Student: Which surface of the target does the binder cover? The target is an HPt domain-containing protein from Candidatus Roizmanbacteria, possibly just one domain of it, and the binder is a 70-residue minibinder.

Target sequence: MTNLDLAKYKSLYLKTAREHLIDLKKNLFQLNQNPTDQQLIYEVFRLFHSLKSQNYFMGFEKTANFCKALESFFRAIKEGKRNYDPTKSQVIQDTFTKLENSLANIEKDNTEIDLSQDIINLEEKLGVNMSS

Starting binder: MRRRYSRAERERLLEQYRKYVFKNLEKILKEIEEAIRRGESEEEIEELEEELEDFFVDKNDSVADKVYDR

This is the structural model for those sequences.
Amino acid sequence: MTNLDLAKYKSLYLKTAREHLIDLKKNLFQLNQNPTDQQLIYEVFRLFHSLKSQNYFMGFEKTANFCKALESFFRAIKEGKRNYDPTKSQVIQDTFTKLENSLANIEKDNTEIDLSQDIINLEEKLGVNMSS
Amino acid sequence: MRRRYSRAERERLLEQYRKYVFKNLEKILKEIEEAIRRGESEEEIEELEEELEDFFVDKNDSVADKVYDR
Repeated sequence: MTNLDLAKYKSLYLKTAREHLIDLKKNLFQLNQNPTDQQLIYEVFRLFHSLKSQNYFMGFEKTANFCKALESFFRAIKEGKRNYDPTKSQVIQDTFTKLENSLANIEKDNTEIDLSQDIINLEEKLGVNMSS
Repeated sequence: MRRRYSRAERERLLEQYRKYVFKNLEKILKEIEEAIRRGESEEEIEELEEELEDFFVDKNDSVADKVYDR
């Protein structure tokens, strides 16, 4: 794949990933108002799943692993293994900022942010263990 | 399938999938380039760009199911 083709795919990736983050913010706001709404839980799970997949596809493995942690957290809620706790909303909102920062760094420098410590911090704040 | 893929198997499947996806994205990108050259409307070009985005999102979701989620 040429450098020009890579630039075209990067632009596509950034647009779709940022649209997913916009949708995540909207769905999380609604979920905080109705924490047991199964459609909202599924949609948040689906959006993190899609972000994970897009990042693996592009080779942004560190960003993908961060999305996988979030996907796993919401999968457990979707499957009834945990309840969504709206008092943890700020923890989730902070992840949007971290993802936006990684996308901005990819846009600027073609390099993702190393989110490895952020996964550990996320696990601690949410009280979960994630398998890698 | 219930079996986990090894790391090497995942990388091979992802590479095959990337080749397929990029080939199809390349076709849509060429359609967009040709539409621009023909002077088609911004609405027609935007429709092709939406097709590009939909293909990208839909195919990546499928990869995650096969390679990373099992």

Tutor: The site is almost entirely helical. One stretch of the target runs from Asp5 to His20 and includes Lys8, Tyr9 and Leu12. Another runs from His49 to Glu61 and includes Ser53, Tyr56 and Phe57. Nothing here comes from an assay: the structures and all effects on binding are computed predictions.

Student: Each round mutates the best design so far, beginning with the starting binder. What happens with Arg18Val and Asp69His?

Tutor: The calculation disfavors the pair. It removes a positive charge from the binder's first helix and a negative one from its second. Neither the starting binder nor this variant has a reliable placement on the target, so contacts cannot explain the result.

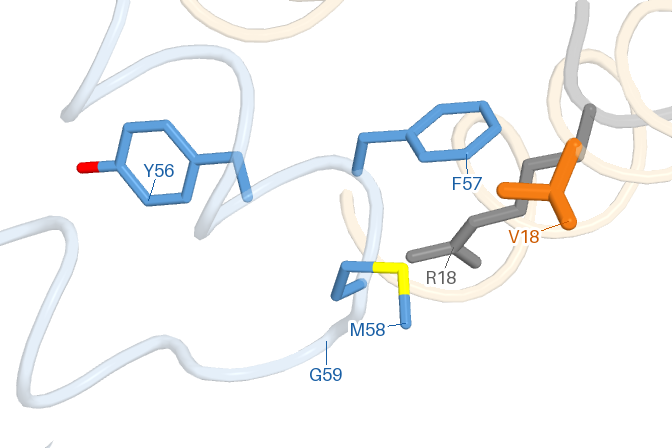
Arg18Val near target Tyr56, Phe57 and Met58, with the old side chain in gray, the new one in orange and target residues in blue. The close-ups each come from a single predicted structure, whose polar contacts are dashed; a bond that most other predictions lack is treated as absent in the text.

Student: What about Val21Ser alone?

Tutor: It is disfavored. A hydrophobic side chain on the first helix becomes small and polar, and the binder's position remains uncertain.

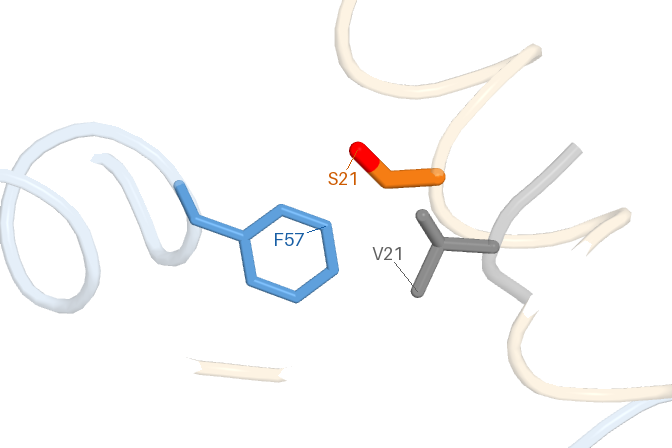
Val21Ser with target Phe57.

Student: And Arg18His, Val57Thr and Asp65Tyr together?

Tutor: The calculation goes against them. Two charged residues give way to rings and a valine to its polar look-alike, but with no dependable pose I cannot say which matters.

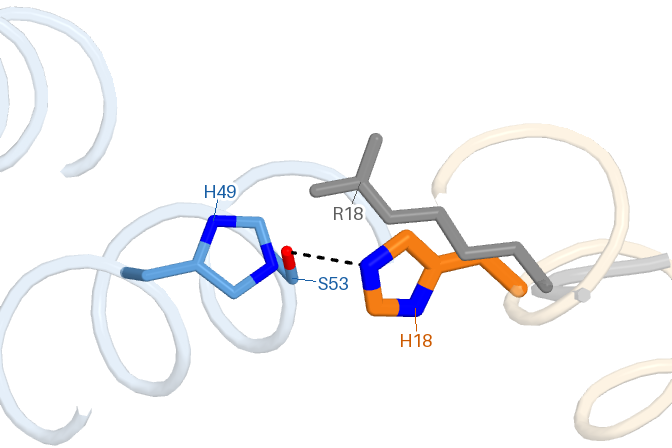
Arg18His with target His49 and Ser53, the old binder laid onto the new pose.

Student: How do Glu26Met, Phe56Val and Asp65Gln fare?

Tutor: This set is disfavored too. It removes two acids and shrinks an aromatic side chain on the second helix, and the binder still does not settle.

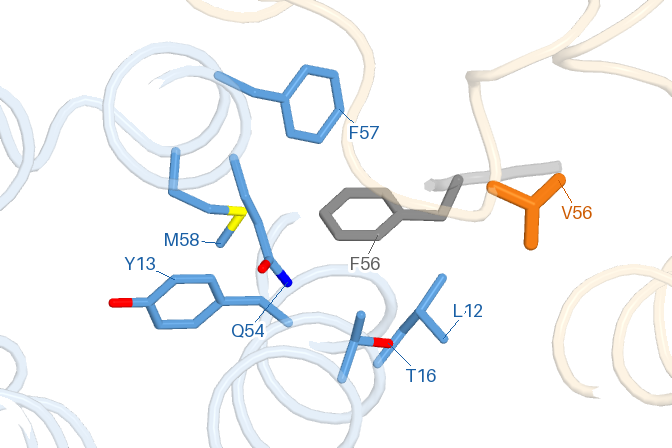
Phe56Val among target Leu12, Tyr13, Thr16, Gln54, Phe57 and Met58.

Student: Suppose we make Arg7Ser and Ala64Ser.

Tutor: The calculation is essentially indifferent. A serine on each helix leaves the placement unresolved, and the mutations are not kept.

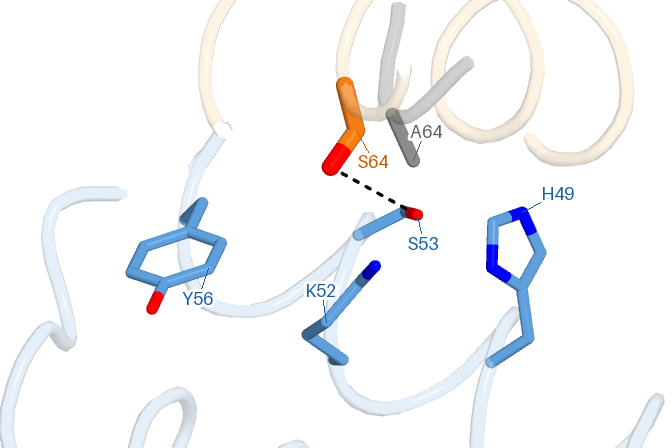
Ala64Ser near target His49, Lys52, Ser53 and Tyr56.

Student: What does Glu26Trp do alongside Asp69His?

Tutor: That combination is disfavored. Both acids become aromatic rings, with no trustworthy contacts to interpret.

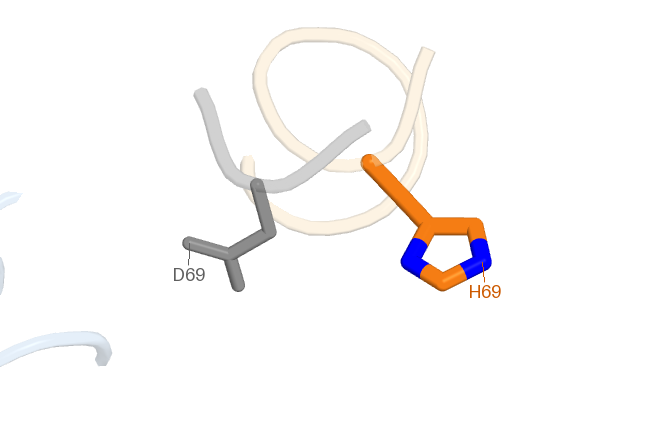
Asp69His, with the old binder laid onto the new pose and no target residue close enough to draw.

Student: How about Phe22Glu with Phe56His?

Tutor: These are disfavored by the calculation. Each helix trades a phenylalanine for something more polar. Losing hydrophobic surface could be the cost, but without a credible pose that is a guess.

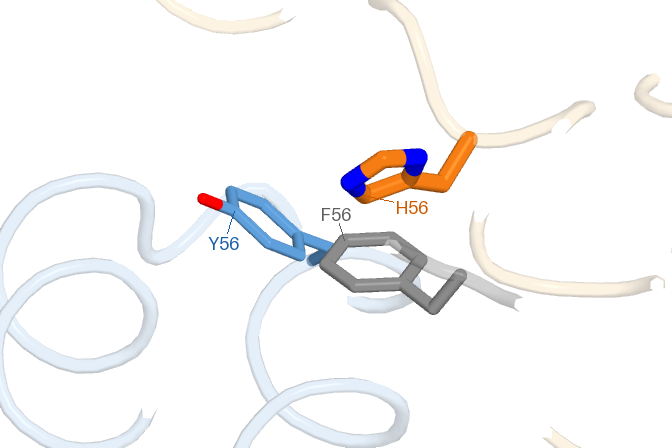
Phe56His with target Tyr56, the old binder laid onto the new pose.

Student: And Glu33Tyr with Leu52Asp?

Tutor: Again disfavored. The first helix gains a ring and the second swaps a leucine for an acid. The pose stays undefined, and the starting binder remains the best design so far.

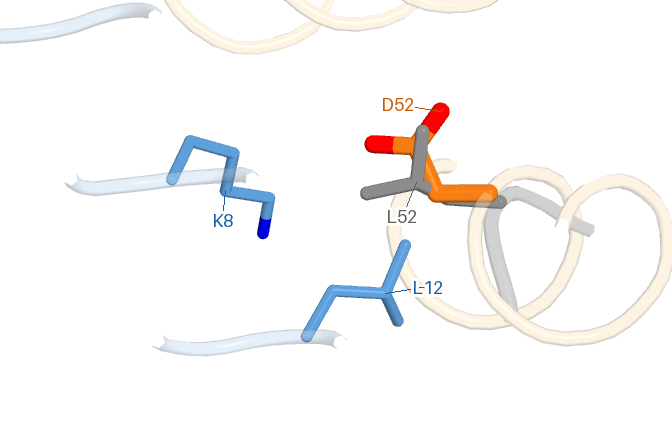
Leu52Asp near target Lys8 and Leu12.

Student: What comes of Glu26Asp and Leu52Phe?

Tutor: The calculation favors them, and both are carried forward. The binder now has a well-defined pose. Its Asp26, on the first helix, forms a salt bridge with target Lys8 and hydrogen-bonds to target Tyr9, with backbone participating. Its Phe52, on the second helix, rests against target Tyr9 and Leu12. The shorter acid may place its charge better, and the ring may cover more hydrophobic surface than leucine. Since they arrive together, neither gets sole credit.

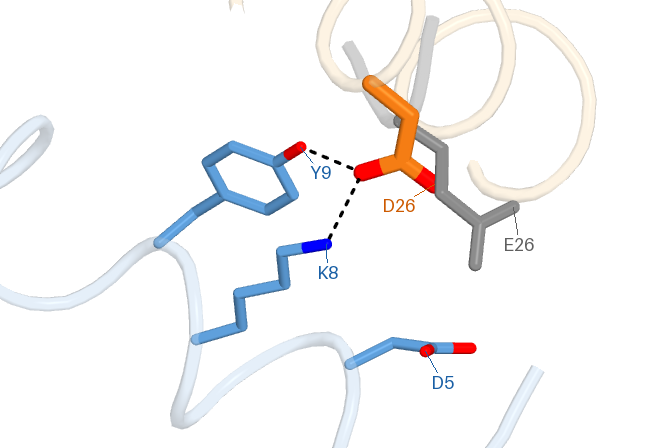
Glu26Asp with target Asp5, Lys8 and Tyr9.

Student: From that design, what does Glu53Lys do?

Tutor: The charge reversal is disfavored. Binder Glu53, on the second helix, lies against target Leu12, Lys15 and Thr16 and pairs with the charge of Lys15, although it also sits near target Glu19. Lysine makes a salt bridge with Glu19 but gives up the other contacts. I infer that the packing and the Lys15 bridge are worth more than relieving that repulsion.

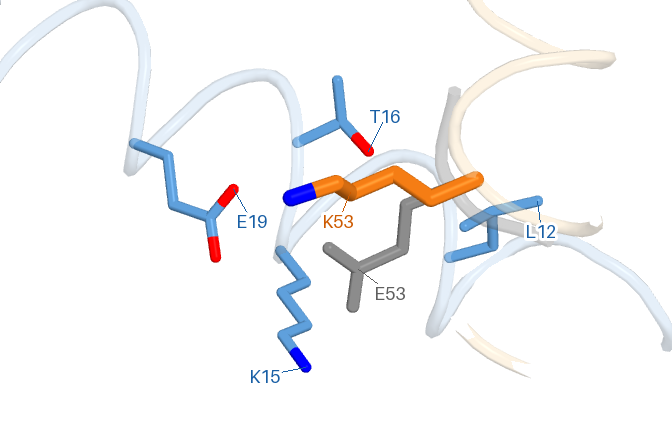
Glu53Lys with target Leu12, Lys15, Thr16 and Glu19.

Student: What about Phe52Ile, Val57Ser and Tyr68Thr?

Tutor: Together they are disfavored. Beforehand, binder Phe52 covers target Tyr9 and Leu12, binder Val57 touches target Thr16 and His20, and binder Tyr68 leans on target Tyr56. With all three side chains smaller, the pose becomes uncertain. Thinner packing along the second helix is a plausible cause, though the shares cannot be separated.

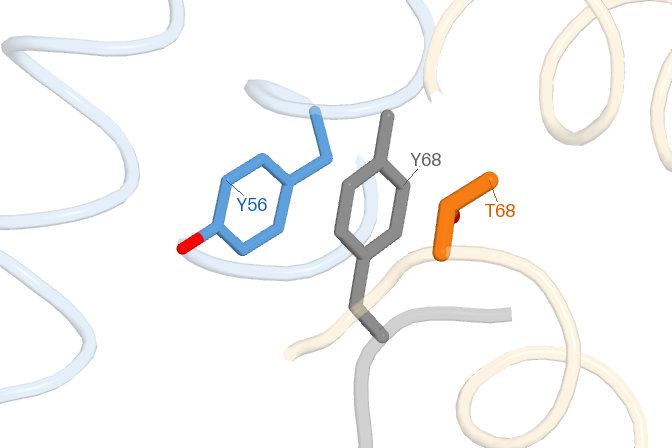
Tyr68Thr with target Tyr56.

Student: And Asp26Asn by itself?

Tutor: The calculation strongly disfavors it. Asparagine is about the size of aspartate and can still make hydrogen bonds, but it cannot form the salt bridge with target Lys8. The binder no longer has a reliable pose, which suggests that the negative charge helps anchor it beside target Lys8 and Tyr9.

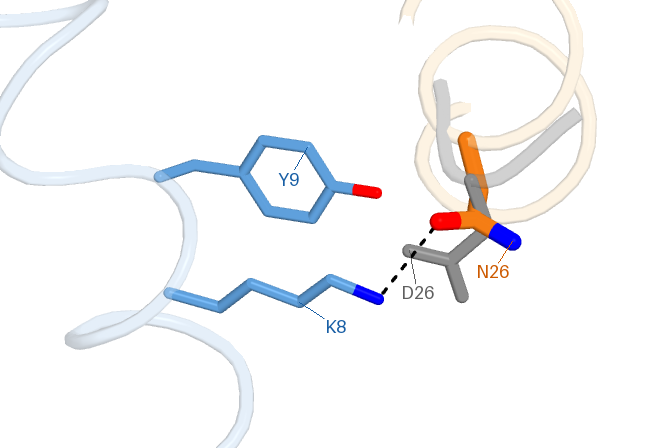
Asp26Asn with target Lys8 and Tyr9.

Student: What is the verdict on Asn60Thr?

Tutor: It is strongly favored and joins the best design so far. Binder Asn60, on the second helix, touches target Ser53, Gln54 and Phe57, whereas threonine keeps only Phe57. Elsewhere, binder Tyr17 now reaches target Phe57, and binder Asp61 gains backbone hydrogen bonds to target His49 and Ser53. Threonine's methyl group may suit the aromatic ring, and its compact shape may let the neighbors seat better. A residue can touch less of the target and still improve the predicted interface.

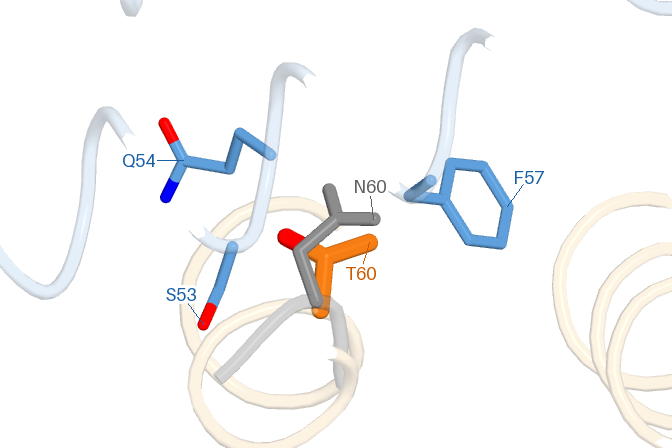
Asn60Thr with target Ser53, Gln54 and Phe57.

Student: With that in place, how do Glu15Asn, Phe56Val and Thr60Leu do?

Tutor: They are heavily disfavored. Before the mutations, binder Glu15 hydrogen-bonds to target Thr2, binder Thr60 meets target Phe57, and binder Phe56 nestles among target Leu12, Tyr13, Thr16, Gln54, Phe57 and Met58. Afterward there is no dependable pose. Valine probably underfills that pocket and leucine may crowd its position, but this round isolates neither.

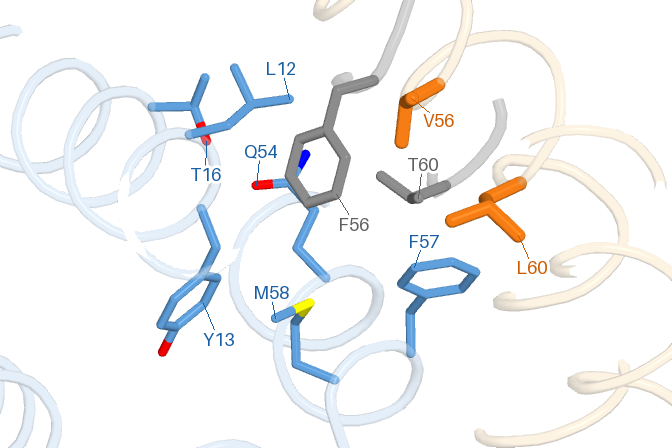
Phe56Val and Thr60Leu with target Leu12, Tyr13, Thr16, Gln54, Phe57 and Met58, the variant laid onto the earlier design's pose.

Student: What happens with Tyr17Ile, Asp26Trp and Glu53Trp?

Tutor: The calculation disfavors them by a wide margin, although a pose survives. Binder Ile17 still touches target Phe57. Binder Trp26 lies against target Met1 instead of bonding to Lys8 and Tyr9, and binder Trp53 keeps target Leu12 but loses Lys15 and Thr16. Binder Phe22 gains a backbone hydrogen bond to target Tyr9 while leaving Asp5, and binder Val57 leaves target His20. Bulky rings seem a poor exchange for the acids' salt bridges.

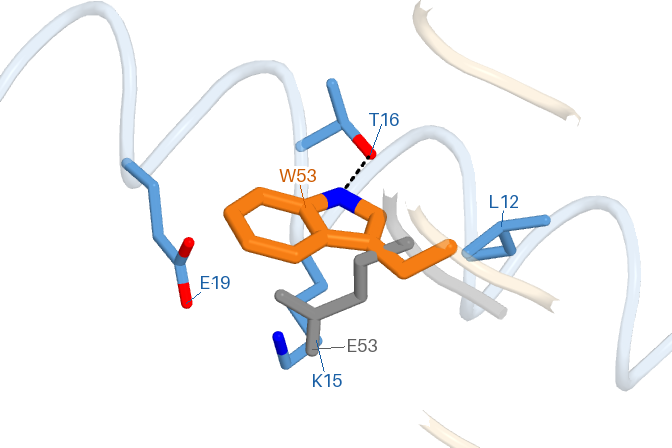
Glu53Trp with target Leu12, Lys15, Thr16 and Glu19.

Student: How about Glu15Lys, Val21Trp and Asp61Met?

Tutor: That trio is also strongly disfavored. Binder Lys15 loses the bond to target Thr2 and finds no lasting partner, while binder Trp21 touches target Phe57 as valine does. Binder Asp61 hydrogen-bonds to target His49, Ser50, Ser53 and Gln54, but methionine merely rests against the two serines. Binder Tyr17 also leaves target Phe57, and binder Ala64 leaves target Lys52. Putting a greasy side chain on that polar patch may contribute, as may crowding by the tryptophan.

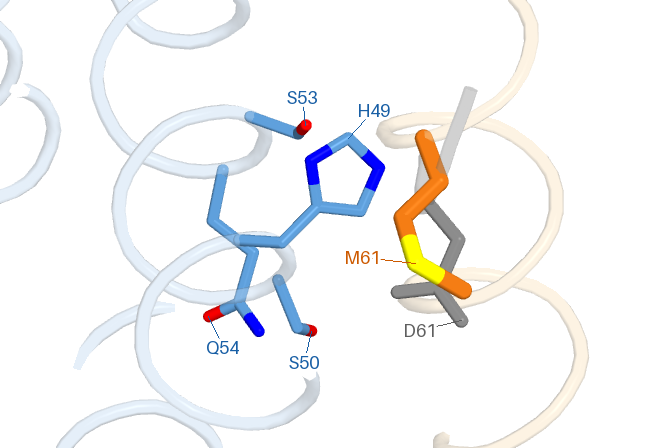
Asp61Met with target His49, Ser50, Ser53 and Gln54.

Student: And Phe22Val with Asp26Arg?

Tutor: The pair is disfavored by the calculation. Binder Phe22, on the first helix, spans target Asp5, Leu6, Tyr9 and Phe57, while valine reaches only Tyr9. Binder Arg26 puts a positive charge near target Lys8, replacing attraction with likely repulsion. Some new contacts appear, but binder Leu25 loses target Leu12, and binder Phe56 loses target Thr16 and Phe57. The contacts do not explain why this costs less than Asp26Asn does in the earlier design, so charge is probably only part of the story.

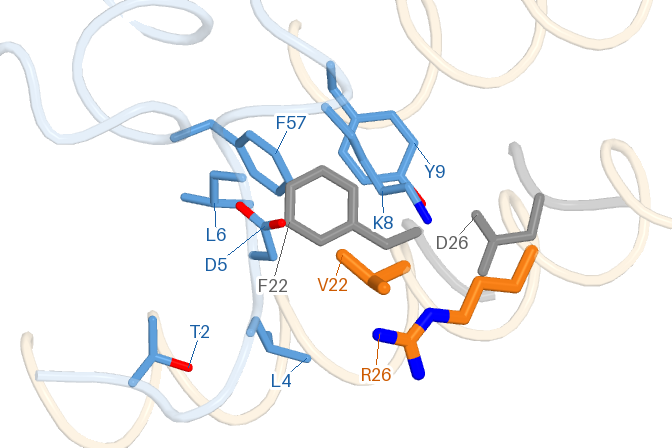
Phe22Val and Asp26Arg with target Asp5, Leu6, Lys8, Tyr9 and Phe57.

Student: What do Glu15Arg, Arg18Gln and Ala64Asn give?

Tutor: The calculation favors this set, and all three are kept. Binder Arg15 loses the bond to target Thr2 and only grazes Met1. Binder Gln18 preserves arginine's packing against target Phe57 and its hydrogen bond to that residue's backbone, while shifting from target Thr2 to Met1. Binder Asn64 touches only target Ser53, where alanine also meets Lys52 and Tyr56 and makes a backbone hydrogen bond to Ser53.

Binder Thr60 adds target Gln54, and binder Asp61 now hydrogen-bonds only to target Ser53. Binder Tyr17 leaves target Phe57. With so much lost, the contacts offer no clear reason for the gain, and no single mutation can claim it.

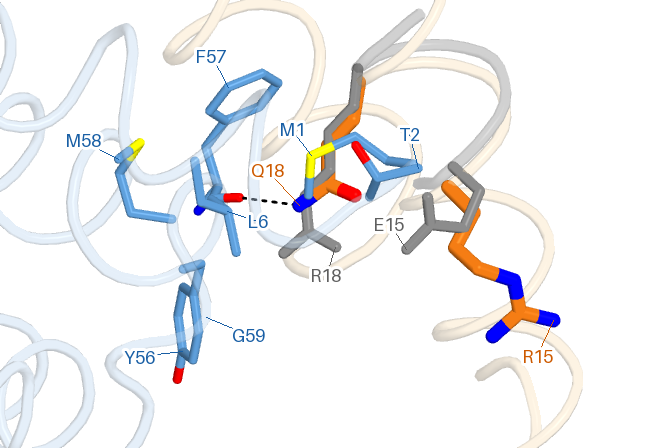
Arg18Gln and Glu15Arg near target Met1, Thr2, Tyr56 and Phe57.

Student: Which design comes out best overall?

Tutor: The one carrying Glu15Arg, Arg18Gln, Glu26Asp, Leu52Phe, Asn60Thr and Ala64Asn. The calculation favors it strongly over the start and predicts its interface with confidence.

Final binder: MRRRYSRAERERLLRQYQKYVFKNLDKILKEIEEAIRRGESEEEIEELEEEFEDFFVDKTDSVNDKVYDR

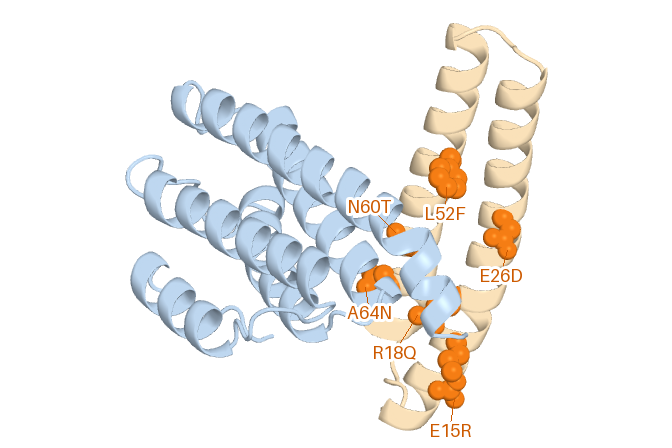
The whole final complex, with the target in pale blue, the binder in pale orange and side chains that differ from the start as orange spheres.

Student: So what does this target want from a binder?

Tutor: The predictions favor a hydrophobic core over target Tyr9, Leu12 and Phe57. Binder Phe22, Phe52 and Phe56 supply large rings, helped by Leu14, Val21, Leu25 and Val63, while binder Val57 and Tyr68 extend the packing to target His20 and Tyr56. Most of that evidence comes from contacts and combined mutations.

The clearest preferences come from single mutations: aspartate at binder position 26 beside target Lys8 and Tyr9, glutamate over lysine at 53 beside target Lys15, and threonine over asparagine at 60 against target Phe57. The final model also has hydrogen bonds from binder Gln18 to the backbone of target Phe57 and from binder Asp61 to target Ser53. Salt bridges link binder Arg7 to target Glu61 and binder Asp69 to target Lys52.

The predictions argue against neutralizing or reversing the acid at binder position 26, or reversing the one at 53. More tentatively, they argue against shrinking the core phenylalanines or putting bulky hydrophobic side chains in place of the acids at 26, 53 and 61.